Student: The target is a DUF5776 domain-containing protein from Intestinibacter bartlettii, possibly just one domain of it. Its site mixes lysines with greasy side chains and exposed backbone, so how does an antibody Fv satisfy charge, packing and hydrogen bonding at once?

The target sequence is: MDMARCMNKRAFANFIMRKIIHNVKFHSSPDFGKTSVIGIAKAGKIFTIVDFVKRDGTDMYRLKSGVYITASKRYVVDFWA

The starting heavy and light chains are: VH: QVQLVQSGAEVKKPGSSVKVSCKASGGSLGGSFLSWVRQAPGQGLEWMGWILPGDDFTNYAQKFQGRVIITADESSNTAYMELNSLKSEDTAVYYCAKNIYKSKKTGRGYLTTSTEIWGQGTMVTVSS VL: DIVLTQTPLSLPVSLGDQASISCRSSQSLLDDDGDTFLHWYLQKPGQSPKLLIYKVSNRASGVPDRFSGSGSGTDFTLKISRVEAEDLGVYFCSQSKDNDSITFGAGTKLELK

Tutor: We can compare mutations round by round with the working design, the best so far. Structures and binding effects alike are computed estimates, untested by experiment. Numbering runs sequentially along each chain, not by an antibody scheme.

Student: True or false: asparagine in place of heavy Gly30 changes predicted binding very little.

Tutor: True. This CDR-H1 glycine only grazes target Ser65, and asparagine merely adds a brush with target Lys64. Although heavy Tyr110 gains a backbone hydrogen bond to target Asp31, the starting design stays.

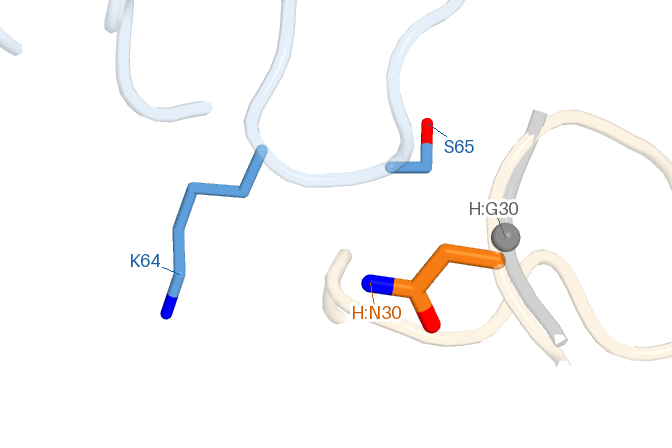
Asparagine in place of heavy Gly30 near target Lys64 and Ser65, with the old residue gray, the new orange and the target blue. The close-ups each come from a single predicted structure, whose polar contacts are dashed; the text follows the consensus of the predictions, so the two can differ.

Student: Does that same asparagine, together with aspartate in place of heavy Phe57, make the binder stickier?

Tutor: Yes, it is predicted to be stickier. In CDR-H2, phenylalanine lies against target Phe26, Lys45, Ile46 and Phe47. Aspartate keeps only the Lys45 and Phe47 contacts, but forms a salt bridge with that lysine. Since the asparagine does little alone, this charge pairing probably explains the gain. Both mutations enter the working design.

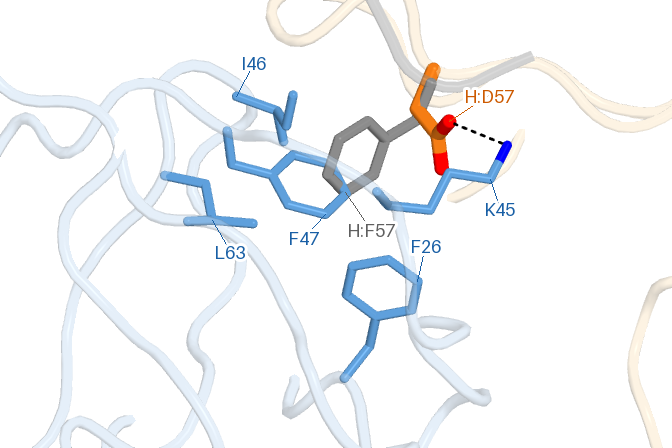
Aspartate in place of heavy Phe57, with target Phe26, Lys45, Ile46 and Phe47.

Student: Do asparagine in place of heavy Asp55 and arginine in place of light Lys97 help it stick?

Tutor: No, predicted binding is far worse, so neither is kept. Asp55, in CDR-H2, nestles against target Phe47, Leu63, Lys64 and Ser65, hydrogen bonding to the backbone of the last two and to the serine's side chain. Neutral asparagine retains the backbone bonds but loses the side-chain bond and the packing on Leu63 and Lys64. Either residue at light 97 hardly reaches target Ile40, so I suspect the asparagine, though this pair cannot establish that.

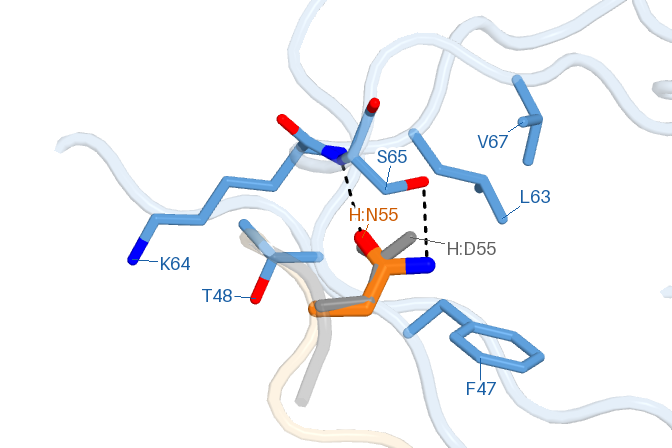
Asparagine in place of heavy Asp55, with target Phe47, Leu63, Lys64 and Ser65.

Student: Up, down or flat: threonine in place of heavy Ser103, with phenylalanine in place of light Asp35?

Tutor: Flat, in the prediction. Threonine in CDR-H3 rests more fully on target Ser29. In CDR-L1, phenylalanine trades a salt bridge with target Lys25 for packing on target Lys25, Lys34 and Val37. The new packing may offset the lost charge pair. The working design is unchanged.

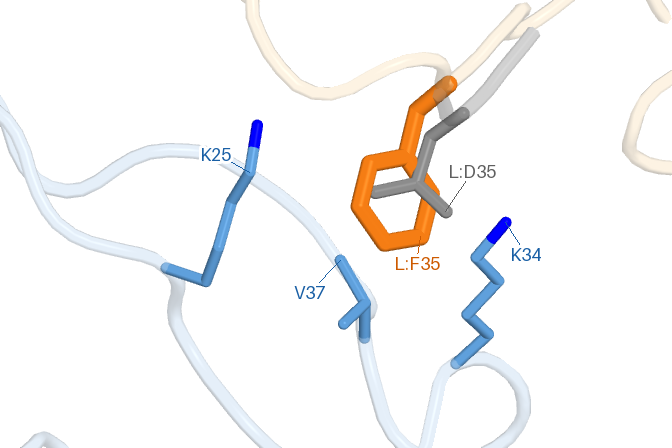
Phenylalanine in place of light Asp35, with target Lys25, Lys34 and Val37.

Student: True or false: little changes with tyrosine in place of heavy Phe33, valine in place of heavy Tyr110 and proline in place of light Asp100.

Tutor: False; modelled binding deteriorates, and all are dropped. Tyrosine in CDR-H1 keeps target Phe26 but loses Ile38 and Gly39. Valine in CDR-H3 cannot cover the target's Ser29 to Asp31 loop as the ring does, and proline in CDR-L3 forfeits the salt bridge with target Lys42. Light Asp31 and Asp35 also lose their bridges to target Lys25, so the blame cannot be assigned.

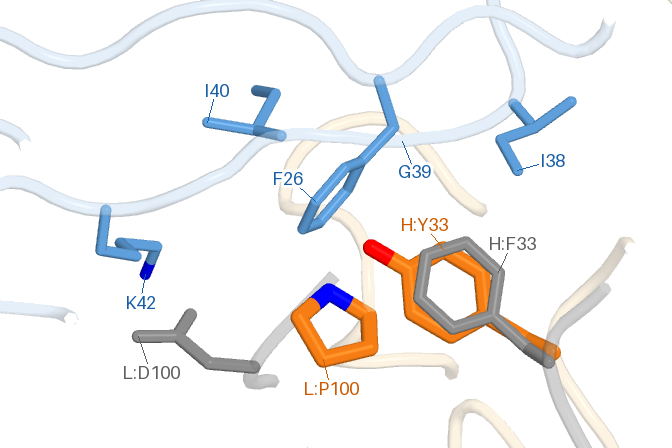
Tyrosine in place of heavy Phe33 and proline in place of light Asp100, with target Phe26, Ile38, Gly39 and Lys42.

Student: Is it stickier with threonines in place of heavy Pro53 and Asp55, plus tyrosine in place of light Asp31?

Tutor: No, it is predicted to be far less sticky, and they are discarded. Pro53 only skims target Ser65, but Asp55 holds its hydrogen-bond network and light Asp31 pairs with target Lys25. Removing both carboxylates could be costly, but the mutant has no reliable modelled placement from which to read new contacts.

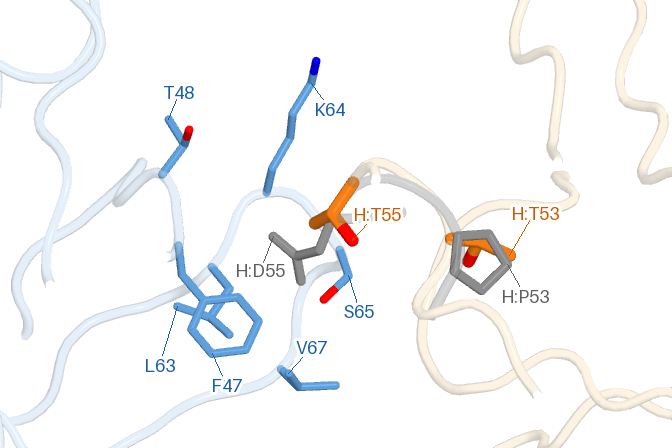
Threonines in place of heavy Pro53 and Asp55, with target Phe47, Leu63, Lys64 and Ser65.

Student: Would proline in place of heavy Leu111 make it hold better?

Tutor: No, predicted binding stays roughly where it is, so leucine remains. Both residues just brush target Thr35 from CDR-H3, and proline also grazes target Asp31. Heavy Arg108 gains bonds to target Arg55 and Asp56, while heavy Thr112 stops packing on target Thr35, perhaps an even exchange.

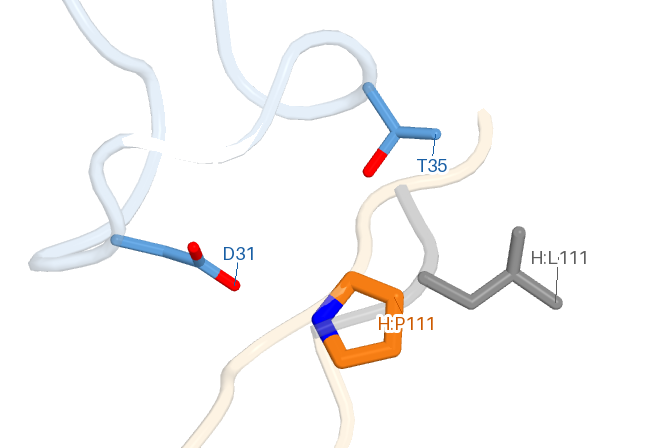
Proline in place of heavy Leu111, with target Asp31 and Thr35.

Student: Up, down or flat: phenylalanine in place of heavy Leu111, tyrosine in place of light Asp98 and glycine in place of light Asn99?

Tutor: Up, by the prediction, and all three join the working design. Phenylalanine settles onto target Thr35. In CDR-L3, tyrosine makes a backbone hydrogen bond with target Lys42, which aspartate scarcely reaches, while glycine gives up packing on target Gly39 and Ile40 and a bond to the latter's backbone. Heavy Arg108 also engages target Arg55 and Asp56, though that brings no net gain with proline at 111. No single mutation can claim the credit.

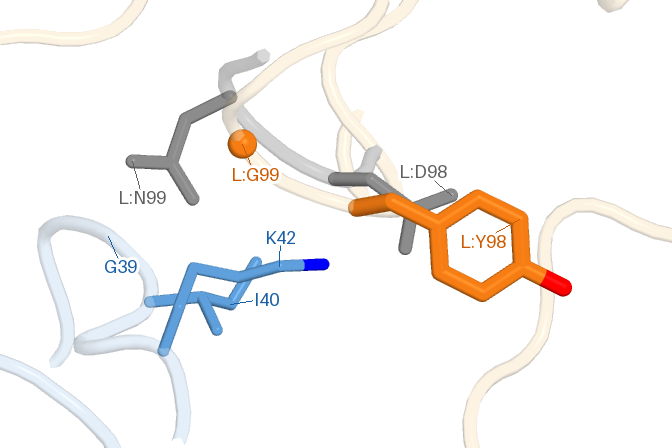
Tyrosine in place of light Asp98 and glycine in place of light Asn99, with target Gly39, Ile40 and Lys42.

Student: True or false: glutamate in place of heavy Asp55 and aspartate in place of heavy Tyr101 make little difference.

Tutor: False; computed binding deteriorates sharply, and neither is retained. Glutamate reproduces the old contacts. Aspartate in CDR-H3 hydrogen bonds to target Ser28 but loses the ring's packing on target Ile38. Heavy Thr58 also loses its backbone bond with target Lys45, and heavy Arg108 lets go of target Arg55 and Asp56. Either mutation could be responsible.

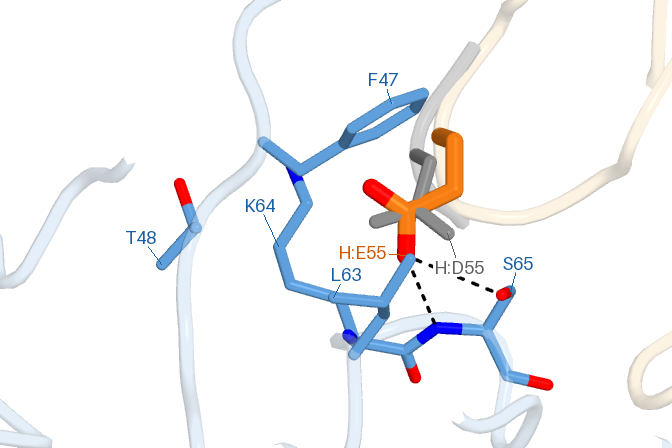
Glutamate in place of heavy Asp55, with target Phe47, Leu63, Lys64 and Ser65.

Student: Do lysine in place of heavy Arg108 and tyrosine in place of heavy Gly109 make it stickier?

Tutor: No, less sticky in the model, so both are left behind. Arginine has a backbone bond with target Arg55 and a salt bridge with target Asp56, and glycine lies just within reach of target Asp31 and Arg55. Neither replacement makes a lasting contact. Heavy Tyr110, Phe111 and Thr112 lose contacts too, suggesting that the pair disturbs the shape of CDR-H3.

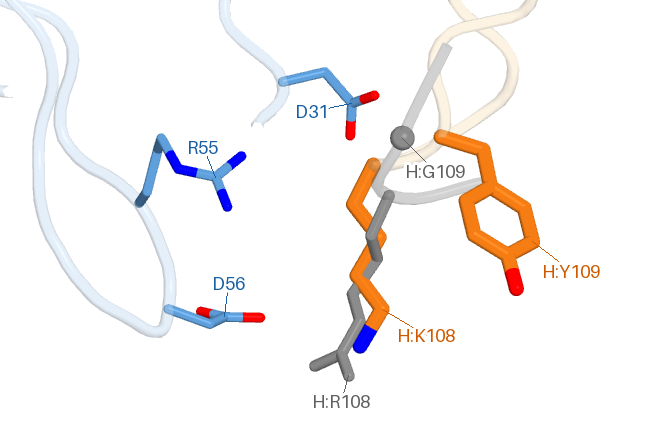
Lysine in place of heavy Arg108 and tyrosine in place of heavy Gly109, with target Asp31, Arg55 and Asp56.

Student: Does glutamate in place of heavy Asp55, on its own, improve the grip?

Tutor: No, predicted binding is far worse, and aspartate stays. The charge and hydrogen bonds survive, but packing on target Lys64 goes, as does the bond between heavy Thr58 and target Lys45. The extra methylene may push CDR-H2 out of position, although such modest contact changes don't fully explain so large a drop.

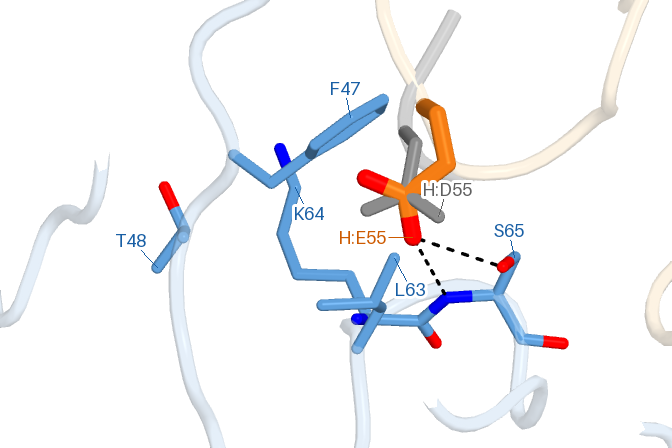
Glutamate alone in place of heavy Asp55, with target Phe47, Leu63, Lys64 and Ser65.

Student: Up, down or flat: serine in place of heavy Asp55?

Tutor: Down in the prediction, though less steeply than with glutamate, and it is not adopted. Serine still touches target Phe47 and hydrogen bonds to target Ser65, but loses target Leu63 and Lys64. I infer that a short side chain is tolerated better than a long one, while aspartate supplies both the right reach and the charge.

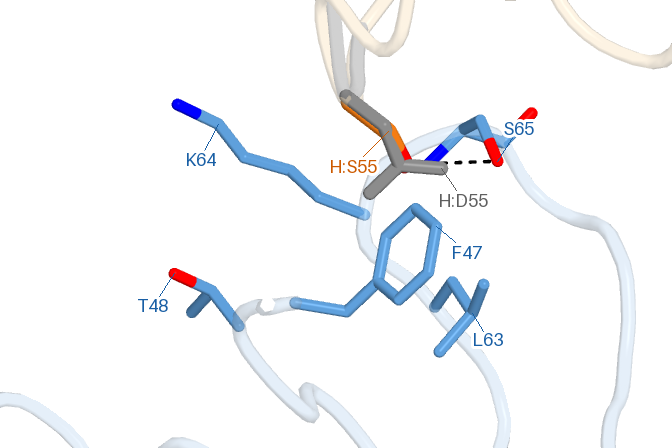
Serine in place of heavy Asp55, with target Phe47, Leu63, Lys64 and Ser65.

Student: True or false: glycine in place of heavy Ser32 leaves binding much the same.

Tutor: False; predicted binding improves, and glycine enters the working design. Both residues sit in CDR-H1, only grazing target Val67, and the one new contact is light Phe37 on target Gly39. Glycine may let the loop settle more comfortably, but the local contacts offer no explanation.

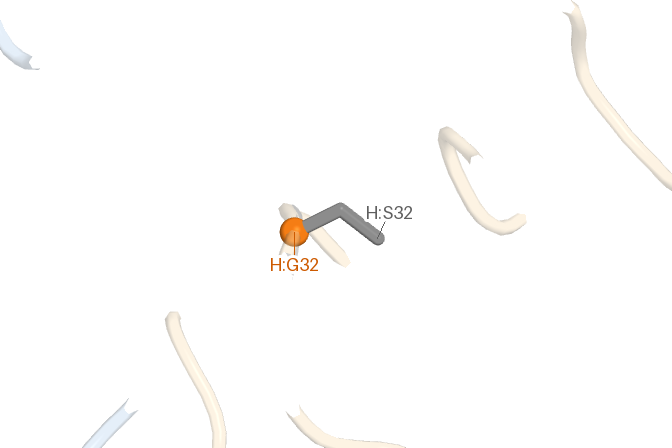
Glycine in place of heavy Ser32, with no target residue close enough to be drawn.

Student: Does glycine in place of heavy Asp57 make it stickier?

Tutor: No, it is predicted to be much less sticky, so aspartate remains. Without a side chain, the salt bridge with target Lys45 and the packing on target Lys45 and Phe47 disappear. Taken with the earlier phenylalanine, this suggests that the position benefits from a negative charge, beyond simply filling or clearing space.

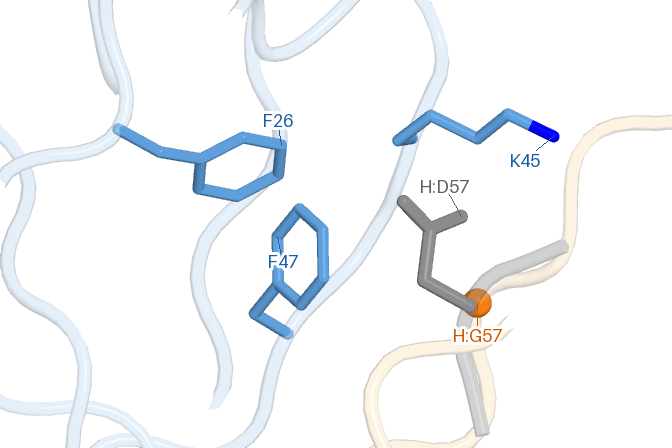
Glycine in place of heavy Asp57, with target Phe26, Lys45 and Phe47.

Student: Is binding better with tryptophan in place of heavy Leu52, glycine in place of heavy Asp57 and proline in place of light Asp35?

Tutor: No, it is computed to be far worse, and none is kept. Leu52, in CDR-H2, fits against target Phe26, Ser65 and Val67, while the aspartates pair with target lysines. The mutant cannot be placed with confidence, so its contacts are unknown. Glycine at 57 is very damaging alone, so we cannot judge the tryptophan or proline.

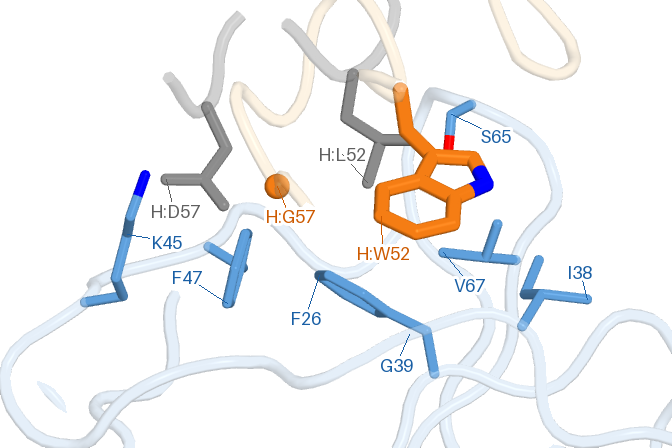
Tryptophan in place of heavy Leu52 and glycine in place of heavy Asp57, with target Phe26, Lys45, Phe47, Ser65 and Val67.

Student: Up, down or flat: proline in place of heavy Leu52?

Tutor: Far down, by the prediction, so leucine stays. Proline keeps target Ser65 but loses target Phe26 and Val67. The binder shifts, and heavy Asp55 loses its packing on target Phe47 and Leu63 and its bond to the Lys64 backbone. Leucine's hydrophobic reach probably helps seat the loop, which proline may also distort.

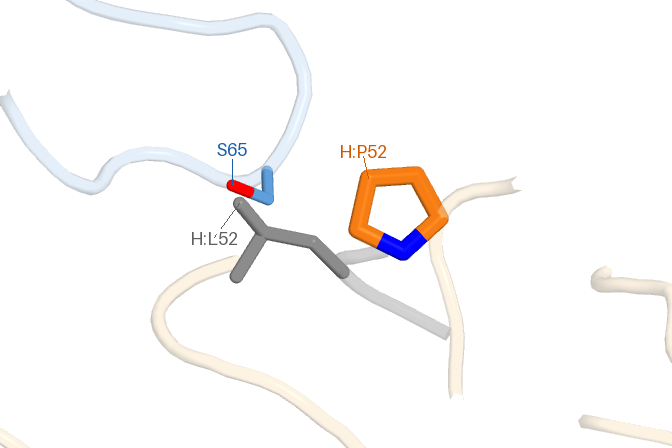
Proline in place of heavy Leu52 beside target Ser65, with the old binder laid onto the new pose.

Student: Which design comes out best?

Tutor: The one carrying heavy Asn30, Gly32, Asp57 and Phe111 with light Tyr98 and Gly99. It is predicted to bind far better than the start, with a confidently modelled interface.

Its sequences are: VH: QVQLVQSGAEVKKPGSSVKVSCKASGGSLNGGFLSWVRQAPGQGLEWMGWILPGDDDTNYAQKFQGRVIITADESSNTAYMELNSLKSEDTAVYYCAKNIYKSKKTGRGYFTTSTEIWGQGTMVTVSS VL: DIVLTQTPLSLPVSLGDQASISCRSSQSLLDDDGDTFLHWYLQKPGQSPKLLIYKVSNRASGVPDRFSGSGSGTDFTLKISRVEAEDLGVYFCSQSKYGDSITFGAGTKLELK

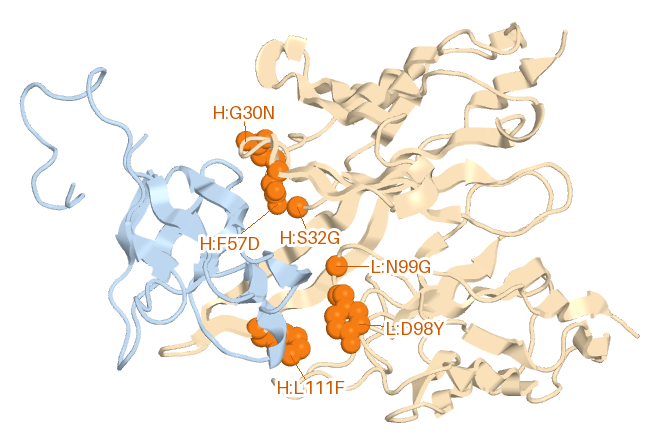
The whole final complex, target pale blue and binder pale orange, with side chains that differ from the start as orange spheres.

Student: So what does this target want from a binder?

Tutor: The predictions favor a closely fitted CDR-H2: leucine at heavy 52 against target Phe26 and Val67, aspartate at heavy 55 bonding to target Lys64 and Ser65, and aspartate at heavy 57 pairing with target Lys45. They also favor glycine at heavy 32.

The other preferences are less certain, resting on grouped mutations and modelled contacts. Rings at heavy 33, 101, 110 and 111 cover target Phe26, Ile38, the Ser29 to Asp31 loop and Thr35, while heavy Arg108 reaches target Arg55. Light-chain aspartates at 31, 33, 35 and 100 meet target Lys25, Lys34 and Lys42, though a ring at light 35 appears tolerable.

Above all, the predictions argue against lengthening or shrinking heavy Asp55, stripping the side chain from heavy 57, or putting proline at heavy 52.